Mutational analysis of a minibinder against a polymerase beta nucleotidyltransferase domain

The target was a polymerase beta nucleotidyltransferase domain-containing protein from Bacteria candidate phyla.

Target sequence: MKIEELKQKITPILREAGVQYAGVFGSVARGEATPESDVDILVKFIGPATFAGYLQLDDKLRLELGREVDLITEGGVNKLLRPHIERDLKVIYGQR

Starting sequence of the 94-residue minibinder: SPEAKAEHIRLLEELKAATTSKEKKAIFSDIVDIMENAKDEDVEELLRLLLEALQQMPGMGELIANVQQILAAPPSERKRMIKFLGQVDYFPNQ

Computed backbone of the complex, before any changes:
């Protein structure tokens, strides 16, 4: 799946969920994704993150994309993972 | 495993004893890691132990409700939900 196709599919979902910004990282961001690849998404909500908000967003993204999604918040990025995300990150919605 | 359960219990006692937001966040992150990495058949017990510890702590109503929601979910959904449990800040600045 190309980044522009991904962006078009999920932009309405992100807007409805109250996302401030979202970016892709990992194999999709590097152009190495296969049809079986997970979609790695970093997200920041406008308001405080809630358990229900995460579950709902994750459910809608998986349904729309027909594949597994690795949904991570900016606050949930541990220090070992952060350099890898920052290296690959392509913002597809909103502004960081 | 017996070793993971023992570590989980130890961390839950540490969580109850912790006095700062920073300590609680670090301990809770380790607790979530244990549950995410546990065998599927062990997850329910680890969640119930967490629930018992939280019920002994003041101000944990939101986290308690979310743990109960995970326990009510199909077993196949629990690890995904546990990941998101760990990404919410239940211990804001003091």
């Amino acid at each position: 799946m190309k980044i522009e196709e991904l962006k078009q599919k999920i932009t309405p979902i992100l807007r409805e969920a109250g996302v401030q910004y979202a970016g892709v990282f990992g194999s999709v961001a590097r152009g190495e994704a296969t049809p079986e690849s997970d979609v790695d998404i970093l997200v920041k909500f406008i308001g405080p993150a809630t358990f229900a908000g995460y579950l709902q967003l994750d459910d809608k993204l998986r349904l729309e994309l027909g594949r597994e999604v690795d949904l991570i918040t900016e606050g949930g990025v541990n220090k070992l993972l952060r350099p890898h995300i920052e290296r690959d990150l392509k913002v597809i919605y909103g502004q960081r | 495993s017996p070793e993971a359960k023992a570590e989980h219990i130890r961390l839950l006692e540490e969580l109850k004893a912790a006095t700062t937001s920073k300590e609680k966040k670090a301990i809770f992150s380790d607790i979530v890691d244990i549950m995410e990495n546990a065998k599927d058949e062990d997850v329910e017990e680890l969640l119930r132990l967490l629930l018992e510890a939280l019920q002994q702590m003041p101000g944990m109503g939101e986290l308690i409700a979310n743990v109960q929601q995970i326990l009510a979910a199909p077993p196949s959904e629990r690890k995904r939900m546990i990941k998101f449990l760990g990404q919410v800040d239940y211990f804001p600045n003091q």

All structures and effects on binding were computational predictions rather than measurements.

Round 1 introduced Asp33Gln, Asn66Asp and Ile70Thr into the binder, and the variant ranked higher, becoming the working design. On binder helix 4, Asp66 lay against target Phe51 as asparagine had, while the smaller Thr70 only grazed the ring that isoleucine had pressed against. Position 33, on helix 2, had no stable target contact in either form, and binder Phe84 lost its contact with target Leu71. These contacts did not explain the gain.

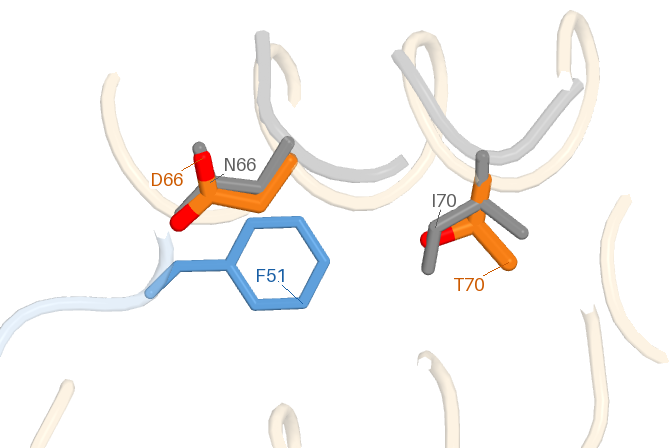
Asn66Asp and Ile70Thr beside target Phe51, with old side chains in gray, new ones in orange and target residues in blue. Throughout, dashed lines are the polar contacts of just the one model drawn; the description keeps to bonds found in a majority of the models.

In round 2, Asp66Glu and Phe84His together ranked far lower. The variant could not be placed reliably on the target. In the working design, Asp66 had touched target Phe51, and Phe84, on helix 5, had rested against target Phe51, Tyr54, Leu55 and Asp58. A polar histidine may have suited this largely hydrophobic patch poorly, although its effect was not separated from that of Glu66.

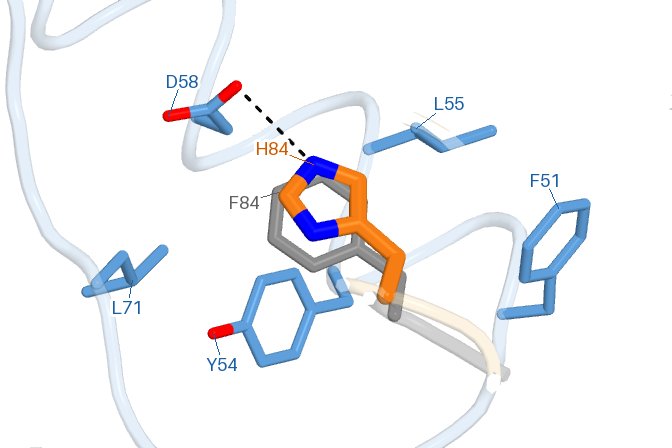
Phe84His with target Phe51, Tyr54, Leu55, Asp58 and Leu71.

Round 3 combined Lys5Leu, Asp66His and Gln69Ala and also ranked far lower. His66 still met target Phe51, but Ala69 scarcely reached it, and binder Val88 lost its contacts with target Thr50 and Phe51. Position 5, on helix 1, made no lasting contact before or after. Thinner coverage of target Phe51 was a plausible cause of the decline.

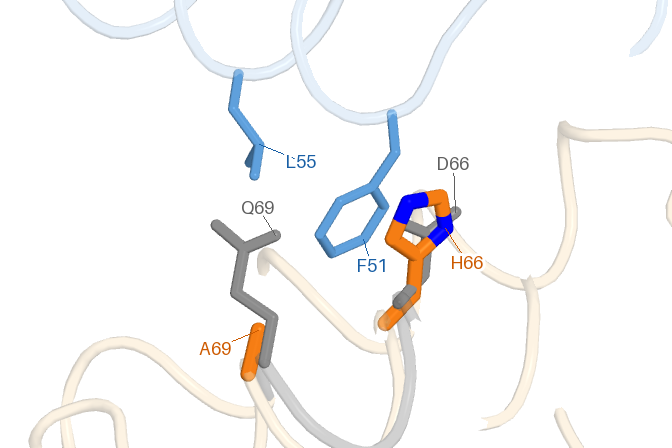
Asp66His and Gln69Ala near target Phe51 and Leu55.

The round 4 mutations, Arg80Met, Lys83Leu and Leu85Met, all on helix 5, lowered the ranking. Arg80 had formed salt bridges with target Asp58 and Asp59, whereas Met80 only brushed target Leu55, Asp58 and Arg62. Leu83 offered nothing in place of the salt bridge from Lys83 to target Asp70. Met85 preserved the contact with target Phe51, and binder Gln87 gained one with target Gly76. Hydrophobic side chains appeared to be poor partners for the acidic part of the site.

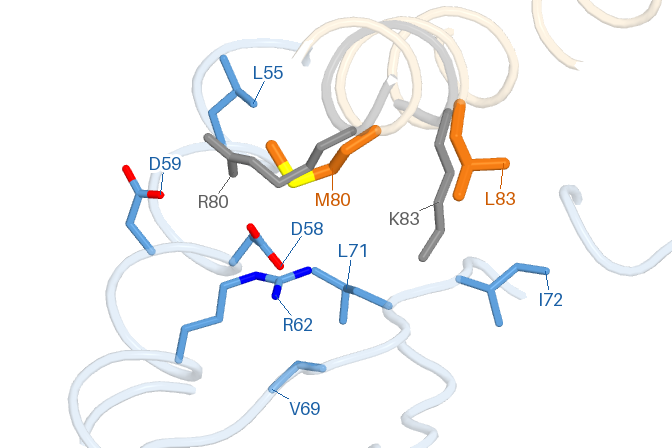
Arg80Met and Lys83Leu with target Leu55, Asp58, Asp59, Arg62, Leu71 and Ile72.

With Lys83His, Leu85Ala, Gln87Asn and Val88Ala, the round 5 variant ranked far lower. His83 exchanged the salt bridge to target Asp70 for marginal contact with target Leu71 and Ile72. The shorter Asn87 kept its contact with target Tyr54 and a hydrogen bond to target Thr73, but lost the bond to that residue's backbone. In the following loop, Ala88 retained target Thr50 and gave up Phe51 and Tyr54. Ala85 still reached target Phe51, although binder Phe84 no longer did. A new backbone hydrogen bond between binder Asp89 and target Ala49 apparently could not offset these losses.

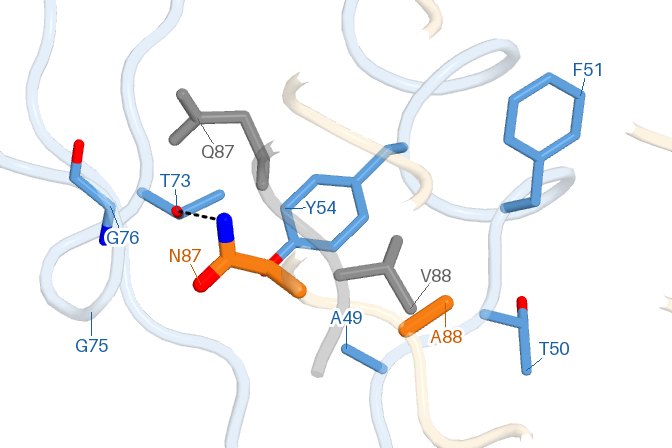
Gln87Asn and Val88Ala with target Ala49, Thr50, Phe51, Tyr54 and Thr73.

Round 6 paired Arg80Asn with Phe84Ala, ranked far higher and supplied the next working design. Asn80 hydrogen-bonded to target Asp58 and Arg62, giving up the arginine's salt bridges but also removing a positive charge from beside Arg62. Despite its size, Ala84 still contacted target Phe51, Tyr54 and Leu55, losing only Asp58. Binder Gln87 added packing and a backbone hydrogen bond with target Thr73, while binder Val88 lost target Tyr54. Removing the bulky ring may have let helix 5 settle more closely, though neither mutation was tested alone.

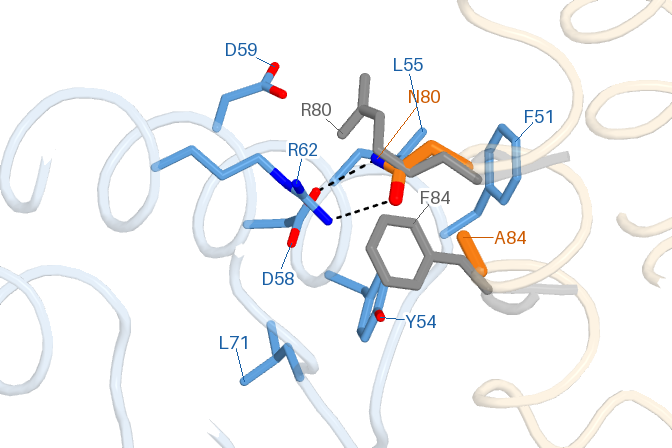
Phe84Ala and Arg80Asn with target Phe51, Tyr54, Leu55, Asp58, Asp59 and Arg62.

In round 7, Asp66Tyr, Thr70Met and Leu85Tyr produced a much lower ranking. Tyr66 maintained contact with target Phe51, Met70 remained at its fringe, and Tyr85 only skimmed the ring that leucine had rested on. Binder Asn80 lost its hydrogen bonds, binder Met81 lost target Leu55, and binder Lys83 came near the like-charged target Arg62. Binder Asp89 gained hydrogen bonds to the backbone of target Ala49. Such scattered changes suggested that the larger side chains had displaced the binder.

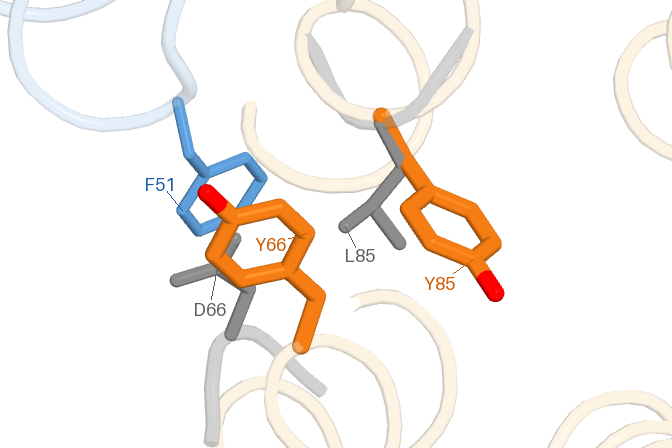
Asp66Tyr and Leu85Tyr around target Phe51.

Round 8 tested Gln69Arg, Lys83Tyr, Gln87Tyr and Val88Glu, which ranked far lower. No dependable binding arrangement emerged, so only the former contacts could be read. Gln69 had touched target Phe51, Lys83 had paired with target Asp70, Gln87 had hydrogen-bonded to target Thr73, and Val88 had covered target Thr50 and Phe51. Replacing those polar partners while placing charges beside the aromatic ring probably disturbed too much at once.

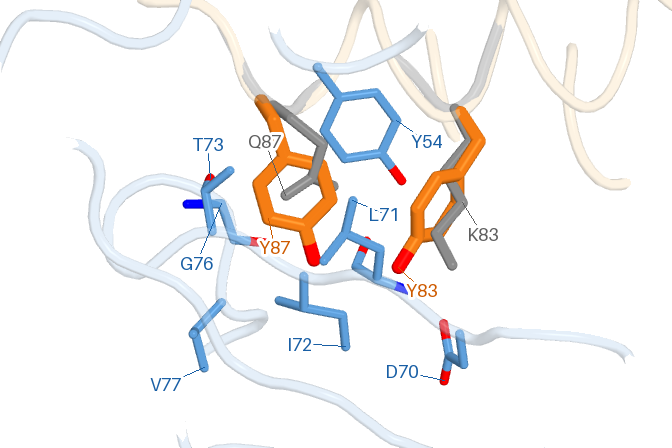
Gln87Tyr and Lys83Tyr, superimposed on the earlier design's pose, with target Tyr54, Asp70, Leu71, Ile72 and Thr73.

The round 9 variant, carrying Gln69Leu, Lys83Tyr and Gln87Tyr, likewise ranked far lower. Leu69 stayed against target Phe51. Tyr83 lost the salt bridge to target Asp70 and took over part of the role of Gln87, contacting target Tyr54 and hydrogen-bonding to Thr73. Tyr87 lay against target Ala49 and Thr73 without hydrogen bonds. Reaching the same target residues from another position thus seemed a poor substitute for the lysine and glutamine.

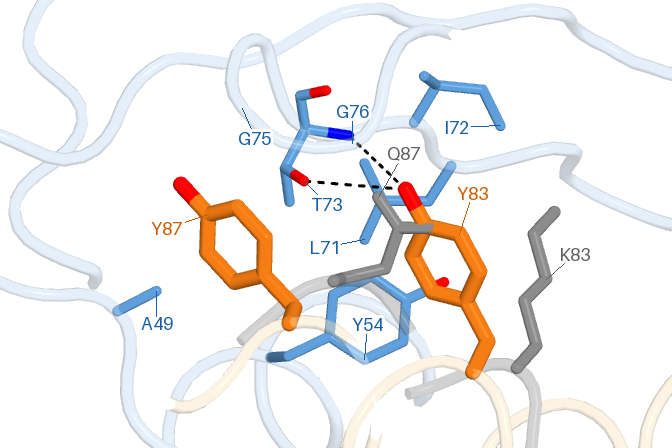
Gln87Tyr and Lys83Tyr with target Ala49, Tyr54 and Thr73.

Gln69Glu and Met81Arg, in round 10, left the ranking about the same and were not adopted. Glu69 contacted target Phe51 as glutamine had, and Arg81, on helix 5, reproduced the methionine's contacts with target Phe51 and Leu55. Both new side chains have methylene groups ahead of their charged tips, which may have provided enough nonpolar surface.

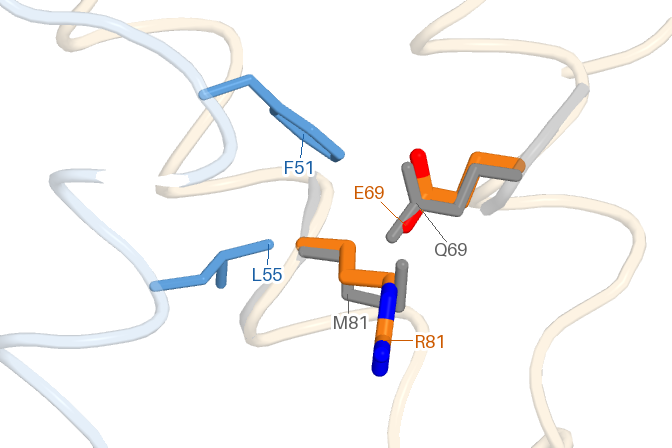
Met81Arg and Gln69Glu beside target Phe51 and Leu55.

Round 11 brought together Ala26Glu, Gln69Glu, Asn80Arg and Met81Arg; the variant ranked higher and became the working design. The restored Arg80 traded the asparagine's hydrogen bonds for salt bridges with target Asp58 and Asp59, again sitting close to target Arg62. Glu69 and Arg81 preserved the existing packing, and position 26, on helix 2, had no persistent contact in either form. Because the mutations at 69 and 81 had been neutral as a pair, the salt bridges were the likeliest source of the gain, although a contribution from Glu26 could not be excluded.

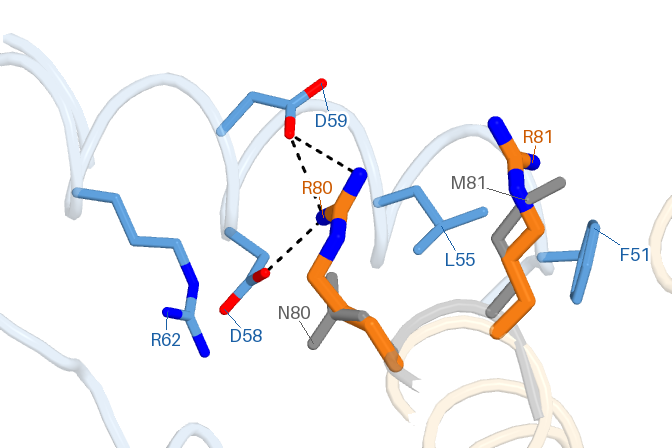
Asn80Arg and Met81Arg with target Phe51, Leu55, Asp58, Asp59 and Arg62.

In round 12, Arg81Met with Asp89Asn ranked about level with the working design, which was retained. Methionine and arginine at position 81 both lay against target Phe51 and Leu55, and neither residue at loop position 89 engaged the target consistently. This supported the view that packing mattered more than charge at position 81.

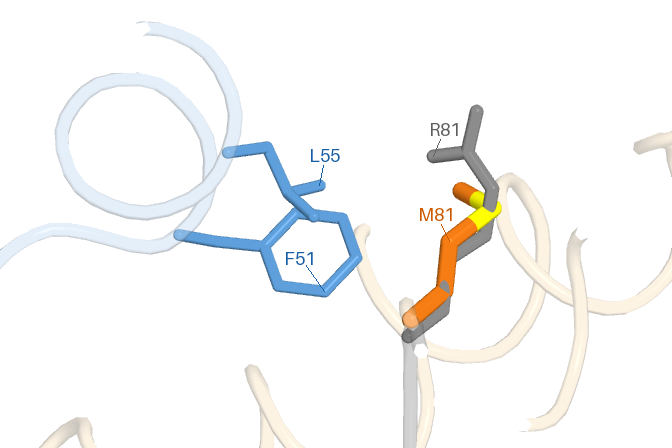
Arg81Met next to target Phe51 and Leu55.

Round 13 applied Ser29Pro, Thr70Ser and Arg80Lys, with essentially no change in ranking, and none was carried forward. Lys80 kept the salt bridge to target Asp59 and lost the one to Asp58, but it also gained contact with target Leu55 and avoided target Arg62. These effects may have cancelled. Ser70 grazed target Phe51 as threonine had, and Pro29, on helix 2, lost only a faint contact with target Asn78.

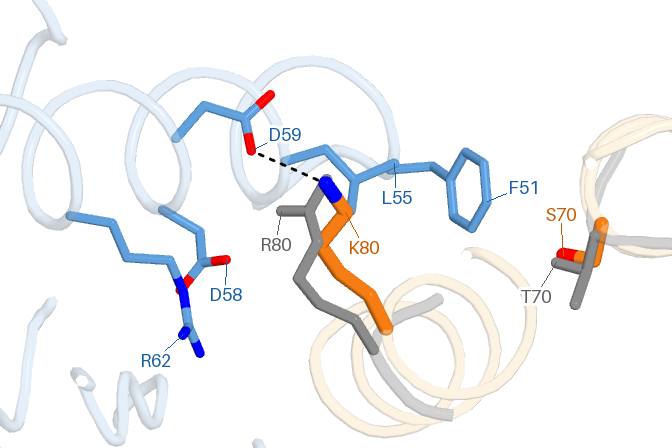
Arg80Lys and Thr70Ser with target Phe51, Leu55, Asp58, Asp59 and Arg62.

Arg81Gln, Lys83Ala and Leu85Ile ranked lower in round 14. Gln81 preserved the contacts with target Phe51 and Leu55, and Ile85 remained against Phe51, although binder Val88 lost its hold on that ring. Ala83 could not form the salt bridge to target Asp70 and made no other stable contact. As in round 4, loss of this charge pair was a plausible contributor, but it was not isolated.

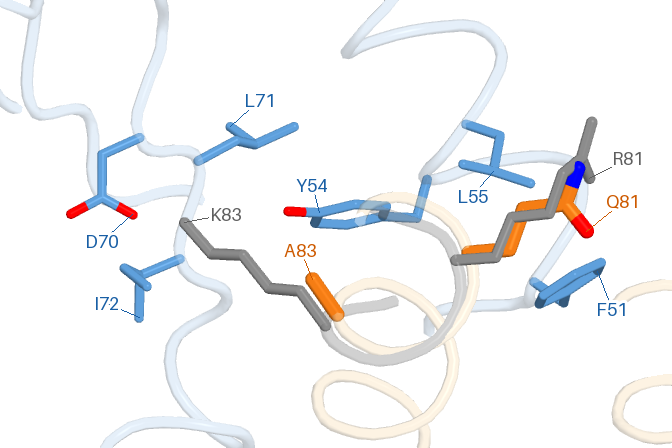
Arg81Gln and Lys83Ala with target Phe51, Tyr54, Leu55 and Asp70.

Round 15 combined Glu69Arg and Ala84Leu, and the design ranked far lower. Arg69 lost the glutamate's contact with target Phe51. Leu84 touched the same target residues as alanine, namely Phe51, Tyr54 and Leu55, so its extra bulk reached no new partner. Binder Arg80 now pressed against target Arg62, and binder Gln87 against target Ile72. Either crowding under helix 5 or the loss at position 69 could have accounted for the result.

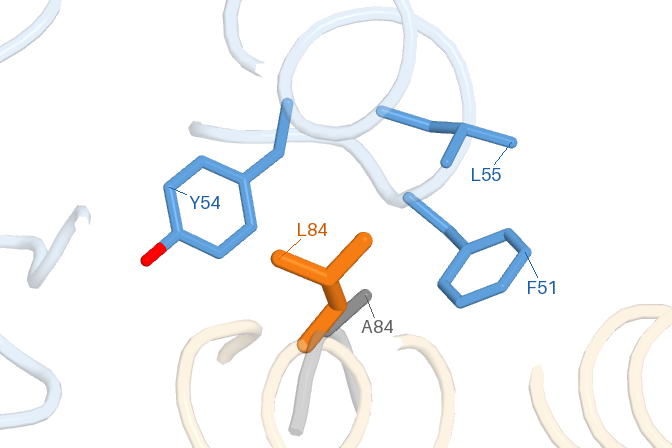
Ala84Leu among target Phe51, Tyr54 and Leu55.

The round 16 pair, Asp66Met and Tyr90Phe, ranked lower. Met66 contacted target Phe51 as aspartate had, but binder Glu69 no longer did, and Phe90 lost the light touch that the loop tyrosine had made on the same ring. Greater hydrophobicity at position 66 brought no evident benefit, perhaps because the longer side chain interfered with its neighbor.

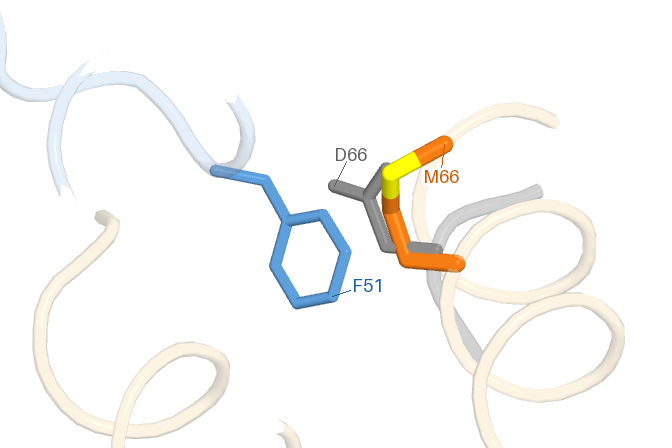
Asp66Met beside target Phe51.

After Glu3Ala and Glu69Gln in round 17, the ranking was roughly unchanged, and the working design stood. Position 3, on helix 1, made no regular target contact with either side chain, and Gln69 met target Phe51 just as glutamate had. Together with round 10, this suggested that shape counted for more than negative charge at position 69.

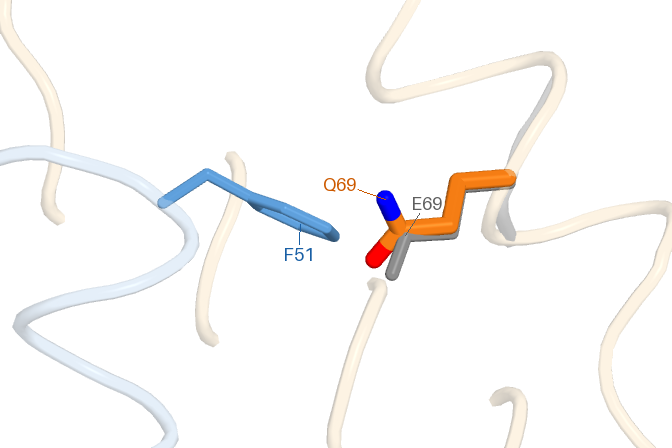
Glu69Gln beside target Phe51.

Round 18 introduced Gln33Leu and Thr70Trp, which ranked far lower. Gln33 had lightly touched target Asn78 and Thr70 had lightly touched target Phe51, whereas neither replacement held a contact. Binder Gln87 gained packing against target Ile72. These small changes did not explain so large a drop, although tryptophan may have been hard to accommodate on helix 4.

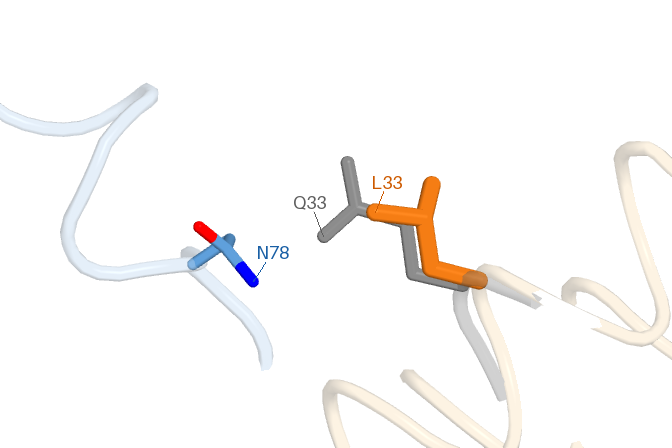
Gln33Leu near target Asn78.

In round 19, Asp66Val, Ala84Phe, Gln87Leu and Tyr90Trp gave a much lower ranking. Leu87 stayed against target Tyr54 but lost the packing and all the hydrogen bonds with target Thr73. Val66 and Trp90 both contacted target Phe51, while binder Glu69 ceased to. Phe84 added target Asp58 to the alanine's contacts, binder Val88 regained target Tyr54, and binder Lys83 hydrogen-bonded to the backbone of target Leu71. The missing glutamine bonds and renewed bulk at position 84 probably outweighed these additions.

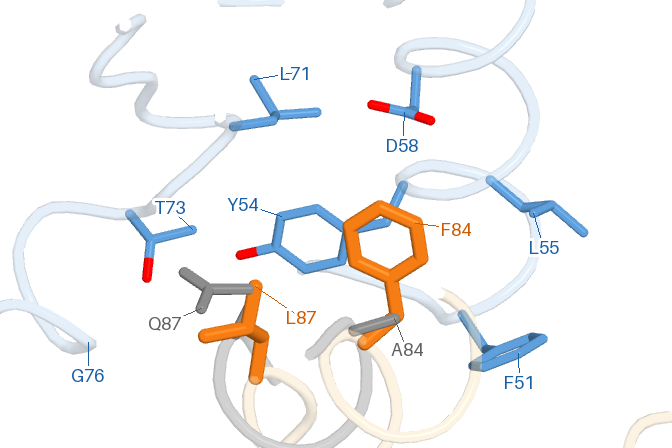
Gln87Leu and Ala84Phe with target Phe51, Tyr54, Leu55, Asp58, Leu71 and Thr73.

The best design overall was that of round 11, which ranked far higher than the start and had a confidently predicted interface. It carried Ala26Glu, Asp33Gln, Asn66Asp, Gln69Glu, Ile70Thr, Met81Arg and Phe84Ala, with position 80 returned to its original arginine.

Final sequence: SPEAKAEHIRLLEELKAATTSKEKKEIFSDIVQIMENAKDEDVEELLRLLLEALQQMPGMGELIADVQETLAAPPSERKRRIKALGQVDYFPNQ

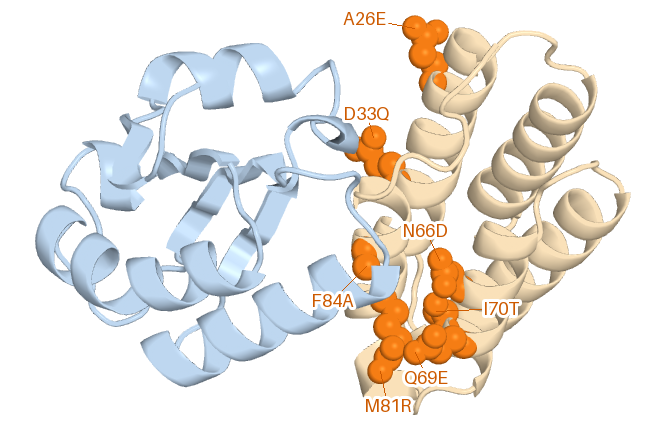
The whole final complex, with the target in pale blue, the binder in pale orange and side chains that differ from the start as orange spheres.

Overall, the predictions favored a binder that surrounded target Phe51, using Asp66 and Glu69 from helix 4, Arg81, Ala84 and Leu85 from helix 5, and Val88 from the adjoining loop. They favored a small side chain at binder position 84, facing target Phe51, Tyr54 and Leu55, and medium aliphatic ones at 85 and 88. Binder position 69 accepted glutamate or glutamine, position 70 threonine or serine, and position 81 arginine or methionine. Around this core, the preferred polar partners were arginine or lysine at 80 for the acidic patch of target Asp58 and Asp59, lysine at 83 for target Asp70, and glutamine at 87 for hydrogen bonding to target Thr73. Asparagine was also workable at 80.

The predictions disfavored variants with larger residues at binder positions 66, 70 or 84, alanine or arginine at 69, or replacements for Lys83, Leu85, Gln87 or Val88. Because every round changed several residues, these preferences were inferred from combinations. Across them, added aromatic or hydrophobic bulk repeatedly accompanied poorer predicted binding than a compact fit around target Phe51 with the flanking salt bridges and hydrogen bonds intact.